# Designing a minibinder for a Corynebacterium cystitidis HipA-like C-terminal domain-containing protein

Target sequence: MNWEYHALESYRLAGARVAEAQTITVGDTTVLVLQRFDRGQHGQRISFISAMTATGKRDGEAADYLDIVDAIRHISGDIEGDLEELFRRATLNVVLGNTDDHLRNHAFLSRKEHWFLSPAFDVNPNPQLHARRATSIVGAAQFPEEVHALHPLAEECGLTTLRAKQIVEEIIAAAEHWELESVEQ

Starting binder, 65 residues: PSVEEQIADLERFLDETKQRMKDTKDSGELTDEKRRHFDDTIFLLKIMLKQKRTELEQKRQGQIN

Modelled complex:
Amino acid sequence: MNWEYHALESYRLAGARVAEAQTITVGDTTVLVLQRFDRGQHGQRISFISAMTATGKRDGEAADYLDIVDAIRHISGDIEGDLEELFRRATLNVVLGNTDDHLRNHAFLSRKEHWFLSPAFDVNPNPQLHARRATSIVGAAQFPEEVHALHPLAEECGLTTLRAKQIVEEIIAAAEHWELESVEQ
Amino acid sequence: PSVEEQIADLERFLDETKQRMKDTKDSGELTDEKRRHFDDTIFLLKIMLKQKRTELEQKRQGQIN
Repeated sequence: MNWEYHALESYRLAGARVAEAQTITVGDTTVLVLQRFDRGQHGQRISFISAMTATGKRDGEAADYLDIVDAIRHISGDIEGDLEELFRRATLNVVLGNTDDHLRNHAFLSRKEHWFLSPAFDVNPNPQLHARRATSIVGAAQFPEEVHALHPLAEECGLTTLRAKQIVEEIIAAAEHWELESVEQ
Repeated sequence: PSVEEQIADLERFLDETKQRMKDTKDSGELTDEKRRHFDDTIFLLKIMLKQKRTELEQKRQGQIN
């Protein structure tokens, strides 16, 4: 509970698209509630496909963030915005230790006859530094290679060096904020 | 691996990265692009290290019930 809420809050502070979360009390129990993002304002279903579907990968097949880049380039209604979001999300996943980022945990929503990268969901950090990542980053699946791989990922996402640095700086600033709050509890 | 061992691994890699940057600079091969790569890597490693140090401090203080 605490780790999942912390991870979602970290995503939000870093400017990533994230499912809205809140806590509520039911009797003596506190529960985490995530807002469903595949339903419209009136309960109508919004079309949703996983990145596994969008990339054509099968369960158990090796997957890489570049497969998601290719999917975005083929189907997204905002290629530049979605590629920037993907880079931010990949960087956050490396920093937070979310190595269980299977293609099923990335998705697209249909909006105005176009597909868009969904809000992040099912973010569950694994605090083990050397855990093997479910979706490799430009061929890298473990520390320390995955940290280096964020640079060529940024290039494949079409980011300028300046923009990639700005995104990294935003994540650094968010991390300092959440760490200060954690220490002061 | 223990939280302490993970901290040591991060510290070692951070030191190695700083040394590679210095070696690249001394050889005259530190382009602006390579410098940005090193800077970003170093910053991200420092965040990861700080998170692990916070994790260790919380463990020692028993703030997890």

Every structure and binding outcome here is a computed prediction, and nothing has been measured.

## 1. E33K + Q51F

On the binder's second helix, E33 sits near the target's like-charged E155, while Q51 rests against target V95 and W178. Would E33K + Q51F make the complex more or less stable?

About equally stable, the prediction says, so the starting design remains the running best. K33 forms a salt bridge with E155, and F51 adds target L96 and A175 to its neighbours. Both changes look sensible, and the contacts don't explain why they bring no gain.

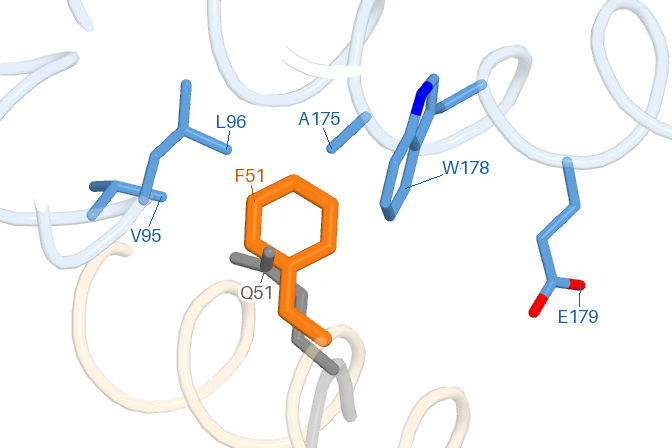
Q51F beside target V95, L96, A175, W178 and E179, with the old side chain gray, the new one orange and the target's residues blue. Dashes in these pictures mark polar contacts in a single prediction; only those that persist from model to model count as bonds in the text.

## 2. D9N

D9, on the binder's first helix, hydrogen-bonds to H130 in a target loop. If the binder carried D9N, would its binding get stronger?

No, it is predicted to weaken, and the substitution is dropped. The variant has no reliable docked position. Asparagine is about the size of aspartate but neutral, so the charge may help hold the histidine.

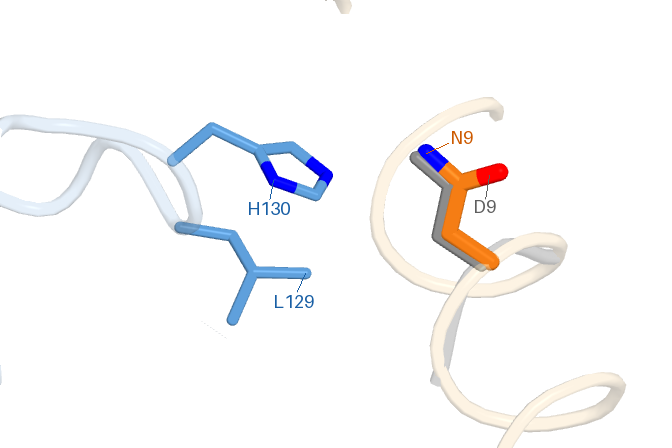
D9N, laid onto the earlier design's pose, near target L129 and H130.

## 3. H37Q + Q51I

On the second helix, binder H37 leans on target H151, and Q51 lies against V95 and W178. Is H37Q + Q51I a help, a hindrance or neither?

A large predicted help, and this becomes the running best. Q37 keeps the contact with H151, adds a backbone hydrogen bond to it and reaches target T161. I51 retains V95 and W178 and picks up L180. A compact hydrocarbon side chain plausibly suits that greasy patch better than an amide, though the two substitutions have to share the credit.

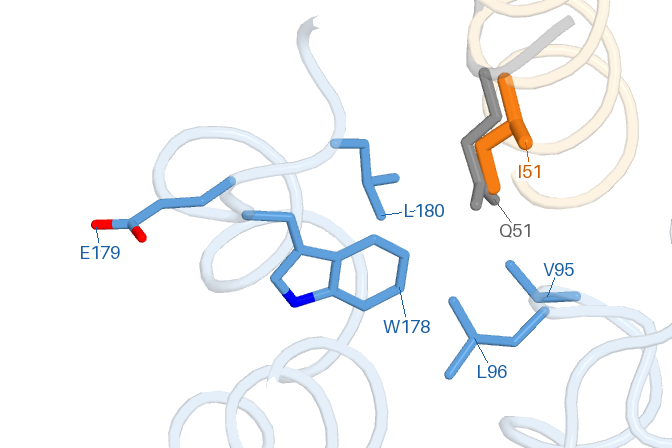
Q51I among target V95, L96, W178, E179 and L180.

## 4. K52E

Binder K52, late in the second helix, hydrogen-bonds to the backbone of P127 in a target loop. Does K52E raise binding?

It doesn't; predicted binding falls sharply, and K52 stays. No dependable complex emerges. Lysine can donate a hydrogen bond to a backbone carbonyl, whereas charged glutamate cannot and would probably be repelled by that oxygen.

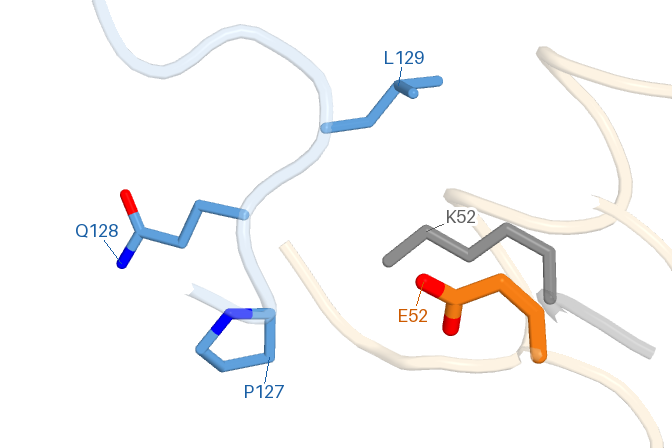
K52E next to target P127, Q128 and L129.

## 5. F13M + R20H

On the binder's first helix, F13 covers target F143, P144 and H148, and R20 hydrogen-bonds to H148. What does F13M + R20H do to affinity?

It lowers predicted affinity a great deal, so neither substitution is kept. The binder's placement becomes uncertain. Methionine is more flexible than phenylalanine and histidine has less reach than arginine, but either change, or both, could be responsible.

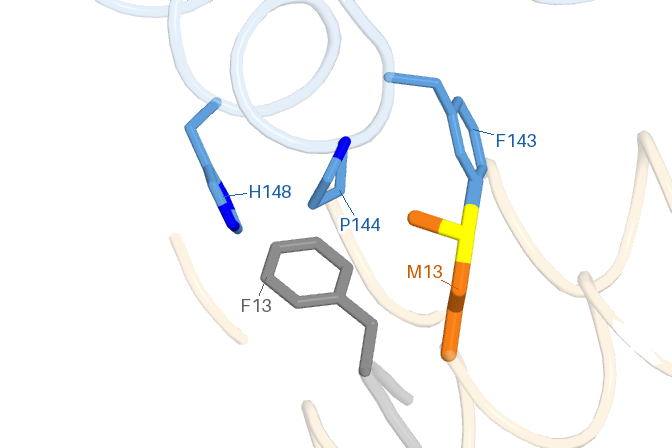
F13M alongside target F143, P144 and H148.

## 6. R20I + L45N

Binder R20 has its hydrogen bond to H148, and L45, on the second helix, touches target F143. Should R20I + L45N be considered a downgrade from the running best?

Yes, a steep predicted downgrade, and the pair is discarded. The modelling finds no convincing way to seat this variant. Isoleucine cannot make arginine's hydrogen bond, and asparagine puts a polar amide against an aromatic ring. The second seems a likely cost, although this variant cannot separate them.

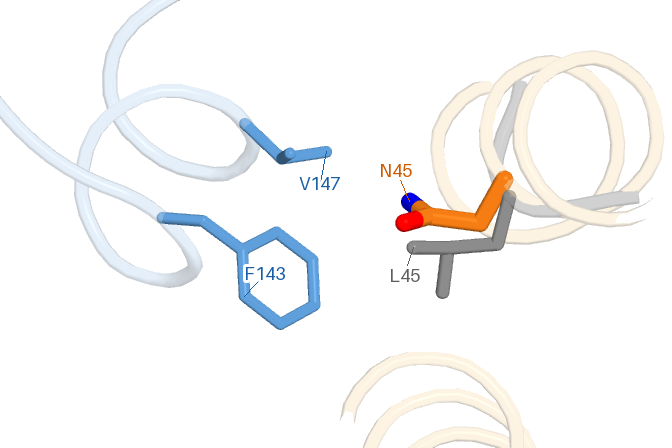
L45N, laid onto the earlier design's pose, near target F143 and V147.

## 7. D9E + Q58L

Binder D9 hydrogen-bonds to H130, while Q58, toward the end of the second helix, contacts target S182. With D9E + Q58L, would the complex be more or less stable?

Less stable, by the prediction, so the running best holds. E9 still bonds to H130 and also touches L129, while L58 shifts to target M1 and W3. The contacts don't account for the loss. Together with D9N, the result hints that both charge and length matter at position 9, but Q58L could equally be the cause here.

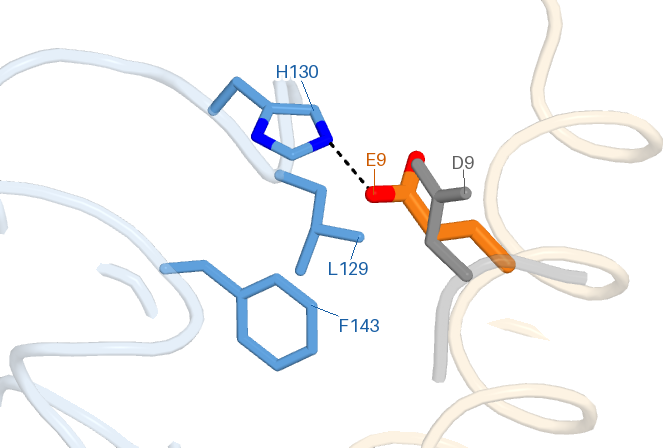
D9E with target L129, H130 and F143.

## 8. L10D

L10, on the binder's first helix, nestles against the target's loop residues L129 and F143. Would L10D strengthen binding?

No, predicted binding becomes far weaker, and leucine stays. The variant cannot be positioned with any certainty. Aspartate would have to give up its surrounding water to sit between nonpolar side chains that offer its charge nothing in return, which is the likely problem.

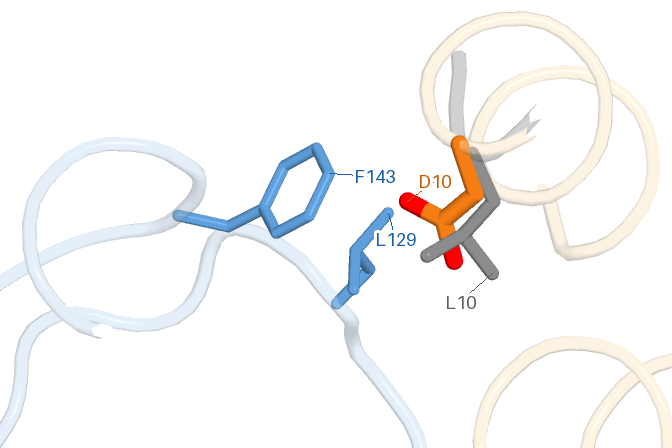
L10D, laid onto the earlier design's pose, beside target L129 and F143.

## 9. R36E

R36, early in the binder's second helix, hydrogen-bonds to T161 and lies along T161, L162 and K165 on a target helix. What is the verdict on R36E: help, hindrance or neither?

A help in the prediction, giving a new running best. E36 loses the hydrogen bond and the L162 contact, but still touches T161 and K165 and forms a salt bridge with the latter. Giving that lysine an oppositely charged partner is a plausible source of the gain.

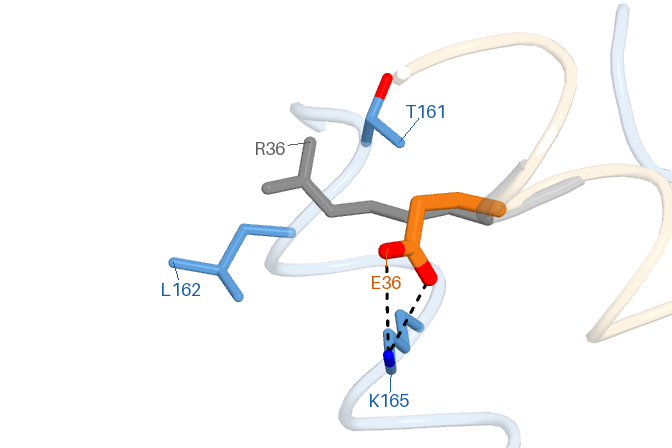
R36E facing target T161, L162 and K165.

## 10. D40W + T41H

Midway along the second helix, binder D40 touches target V168 and T41 hydrogen-bonds to H151. Does D40W + T41H raise binding?

It doesn't; it greatly lowers predicted binding and is set aside. No trustworthy binding arrangement appears. Two small side chains have become rings where the binder runs close to the target's helices, so crowding is a reasonable guess, without singling out either one.

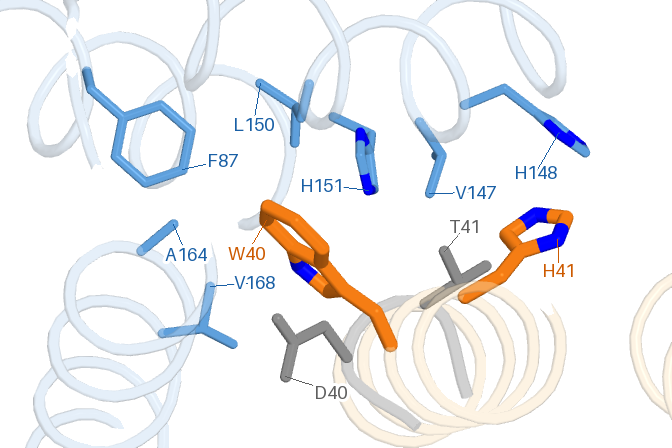
D40W + T41H amid target F87, V147, H148, L150, H151, A164 and V168.

## 11. D40M + E55M

Binder D40 sits against V168, and E55, further along the same helix, only grazes target P127. How does D40M + E55M affect affinity?

Predicted affinity holds steady, and the running best is unchanged. M40 stretches across target F87, L150, H151, A164, K165 and V168, and M55 settles onto P127. Meanwhile, binder L44 loses target T91 and V95, and binder I47 loses A175. The new packing may simply be paid for with the old.

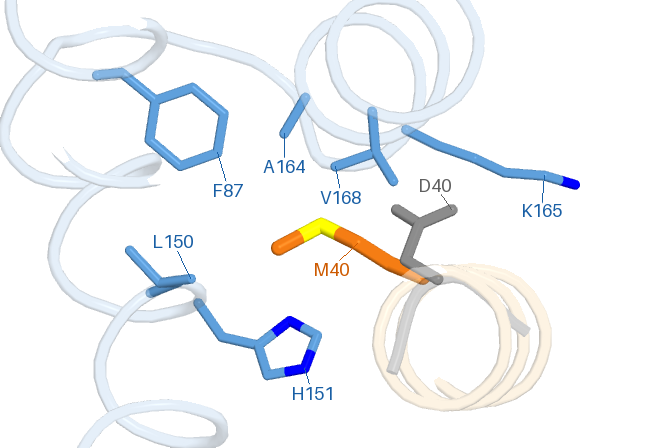
D40M surrounded by target F87, L150, H151, A164, K165 and V168.

## 12. E36V + M48K

Binder E36 touches T161 and pairs with K165. M48, also on the second helix, fills the space by target V95, F143 and V147. Is E36V + M48K a downgrade?

Yes, a severe one as computed, and it goes no further. The prediction settles on no clear complex. Valine removes the salt bridge, and lysine brings a charge into a hydrophobic cluster. Burying that charge looks the costlier change, but neither is tested alone.

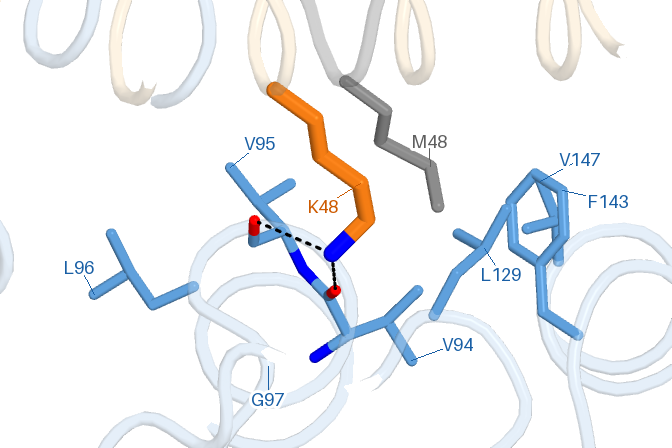
M48K near target V94, V95, L96, G97, L129, F143 and V147.

## 13. I51Y

In the running best, binder I51 is tucked against target V95 and W178. Would I51Y leave the complex more or less stable?

Much less stable, according to the model, so isoleucine remains. Y51 keeps W178 but trades V95 for L96. Its long ring and polar hydroxyl may fit this patch less snugly. Phenylalanine was tolerated here alongside E33K, but that comparison was with glutamine, so it shows no advantage over isoleucine.

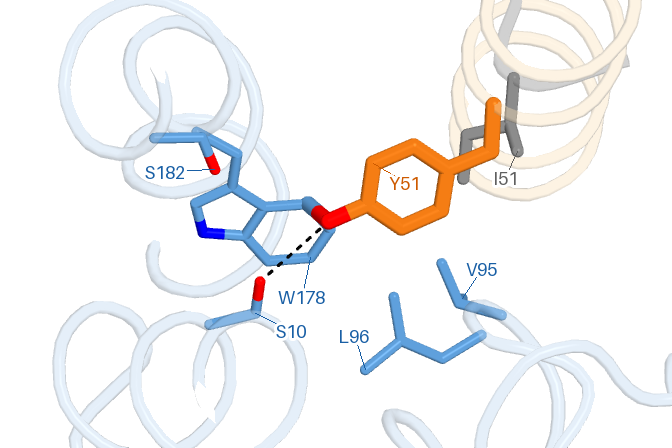
I51Y with target S10, V95, L96, W178 and S182.

## 14. T41Y

Binder T41 makes its hydrogen bond to H151, on a target helix. If the binder carried T41Y, would binding get stronger?

No, it is expected to weaken considerably, and threonine is retained. Y41 touches target V147, H148 and H151 and bonds to the H148 backbone. However, the hydrogen bonds from binder positions 41 and 37 to H151 disappear, as does E36's contact with T161. The ring probably displaces its neighbours, in keeping with the earlier variant containing T41H.

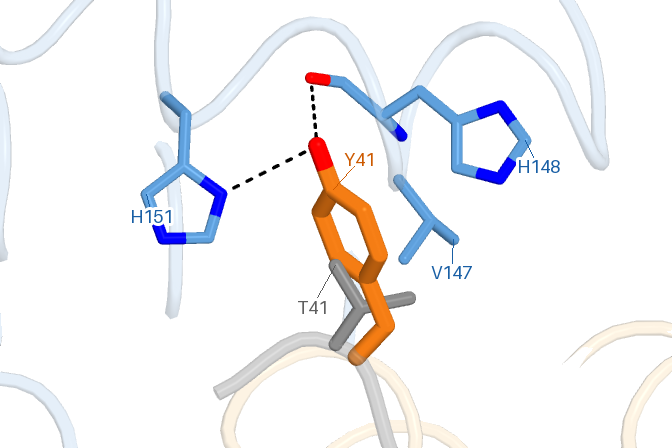
T41Y against target V147, H148 and H151.

## 15. D40L + E55L

Binder D40 contacts V168, and E55 just brushes P127. Does D40L + E55L help, hinder or do neither?

It is a major predicted hindrance and is not carried forward. L40 meets target H151, A164 and V168, while L55 stays on the fringe. Binder L44 again loses T91 and V95, this time gaining V147, and E36 no longer lies against K165. Branched leucine may adapt less easily than methionine at position 40, though the contacts and the accompanying substitution leave that uncertain.

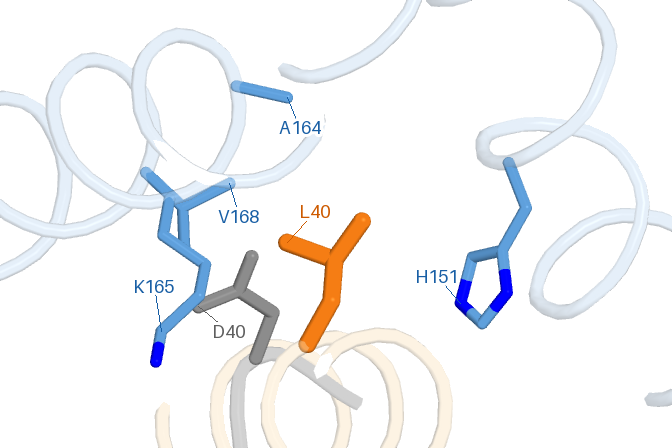
D40L beside target H151, A164, K165 and V168.

## 16. F13V + E36R

Binder F13 lies over target F143, P144 and H148, while E36 touches T161 and has its salt bridge with K165. Does F13V + E36R raise binding?

It does, in the prediction, and both substitutions are kept. V13 holds F143 and P144 but leaves H148, and binder R20 loses its bond to that histidine too. R36 recovers its hydrogen bond to T161 and its contact with L162, while binder D39 now forms a salt bridge with K165.

Because E36R undoes R36E, this design differs from variant 3 only by F13V, which points to valine as useful. A smaller side chain may let the helices seat better, with D39 meeting the lysine's need for a partner.

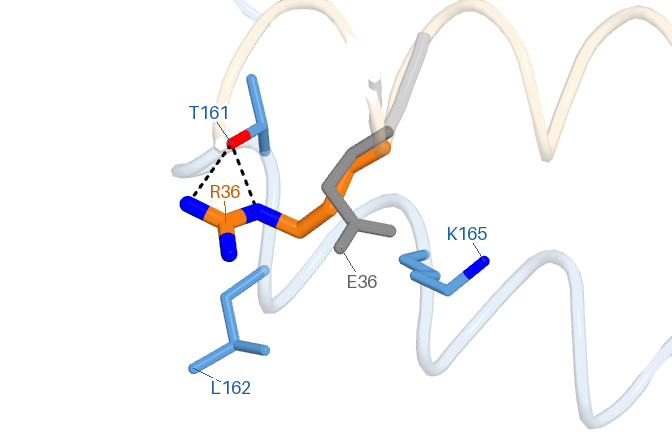
E36R next to target T161, L162 and K165.

## What this target wants from a binder

The best design overall carries F13V + H37Q + Q51I. It is predicted to bind far better than the starting design, with a confidently modelled interface.

Final sequence: PSVEEQIADLERVLDETKQRMKDTKDSGELTDEKRRQFDDTIFLLKIMLKIKRTELEQKRQGQIN

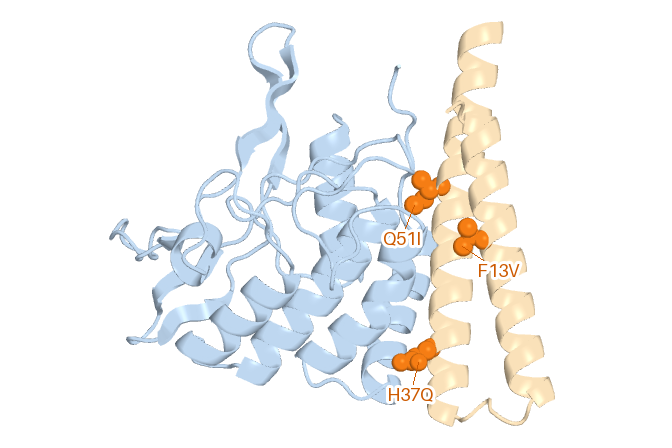
The final complex, with the target pale blue, the binder pale orange and the side chains that differ from the start as orange spheres.

The predictions favor a continuous nonpolar face across both binder helices. L10, V13, L45 and M48 gather around target F143, while F43, L44 and I47 cover the surface formed by target V95, V168 and I172. Compact, branched side chains do well at positions 13 and 51, the latter beside target W178 and L180.

Around that face, the predictions favor specific polar partners: binder D9 for target H130, Q37 and a small T41 for H151, and K52 as a donor to the P127 backbone. Target K165 appears to want an acid nearby, supplied by E36 in one design and by D39 and D40 in the final one, where R36 bonds to T161.

They argue against charge at binder position 10, an acid at 52 and tyrosine at 41 or 51. Paired substitutions also cast doubt on polar residues at 45 and 48, and show no benefit from hydrophobic bulk at 40. On this target, extra contacts are a poor guide when they come at the expense of those already in place.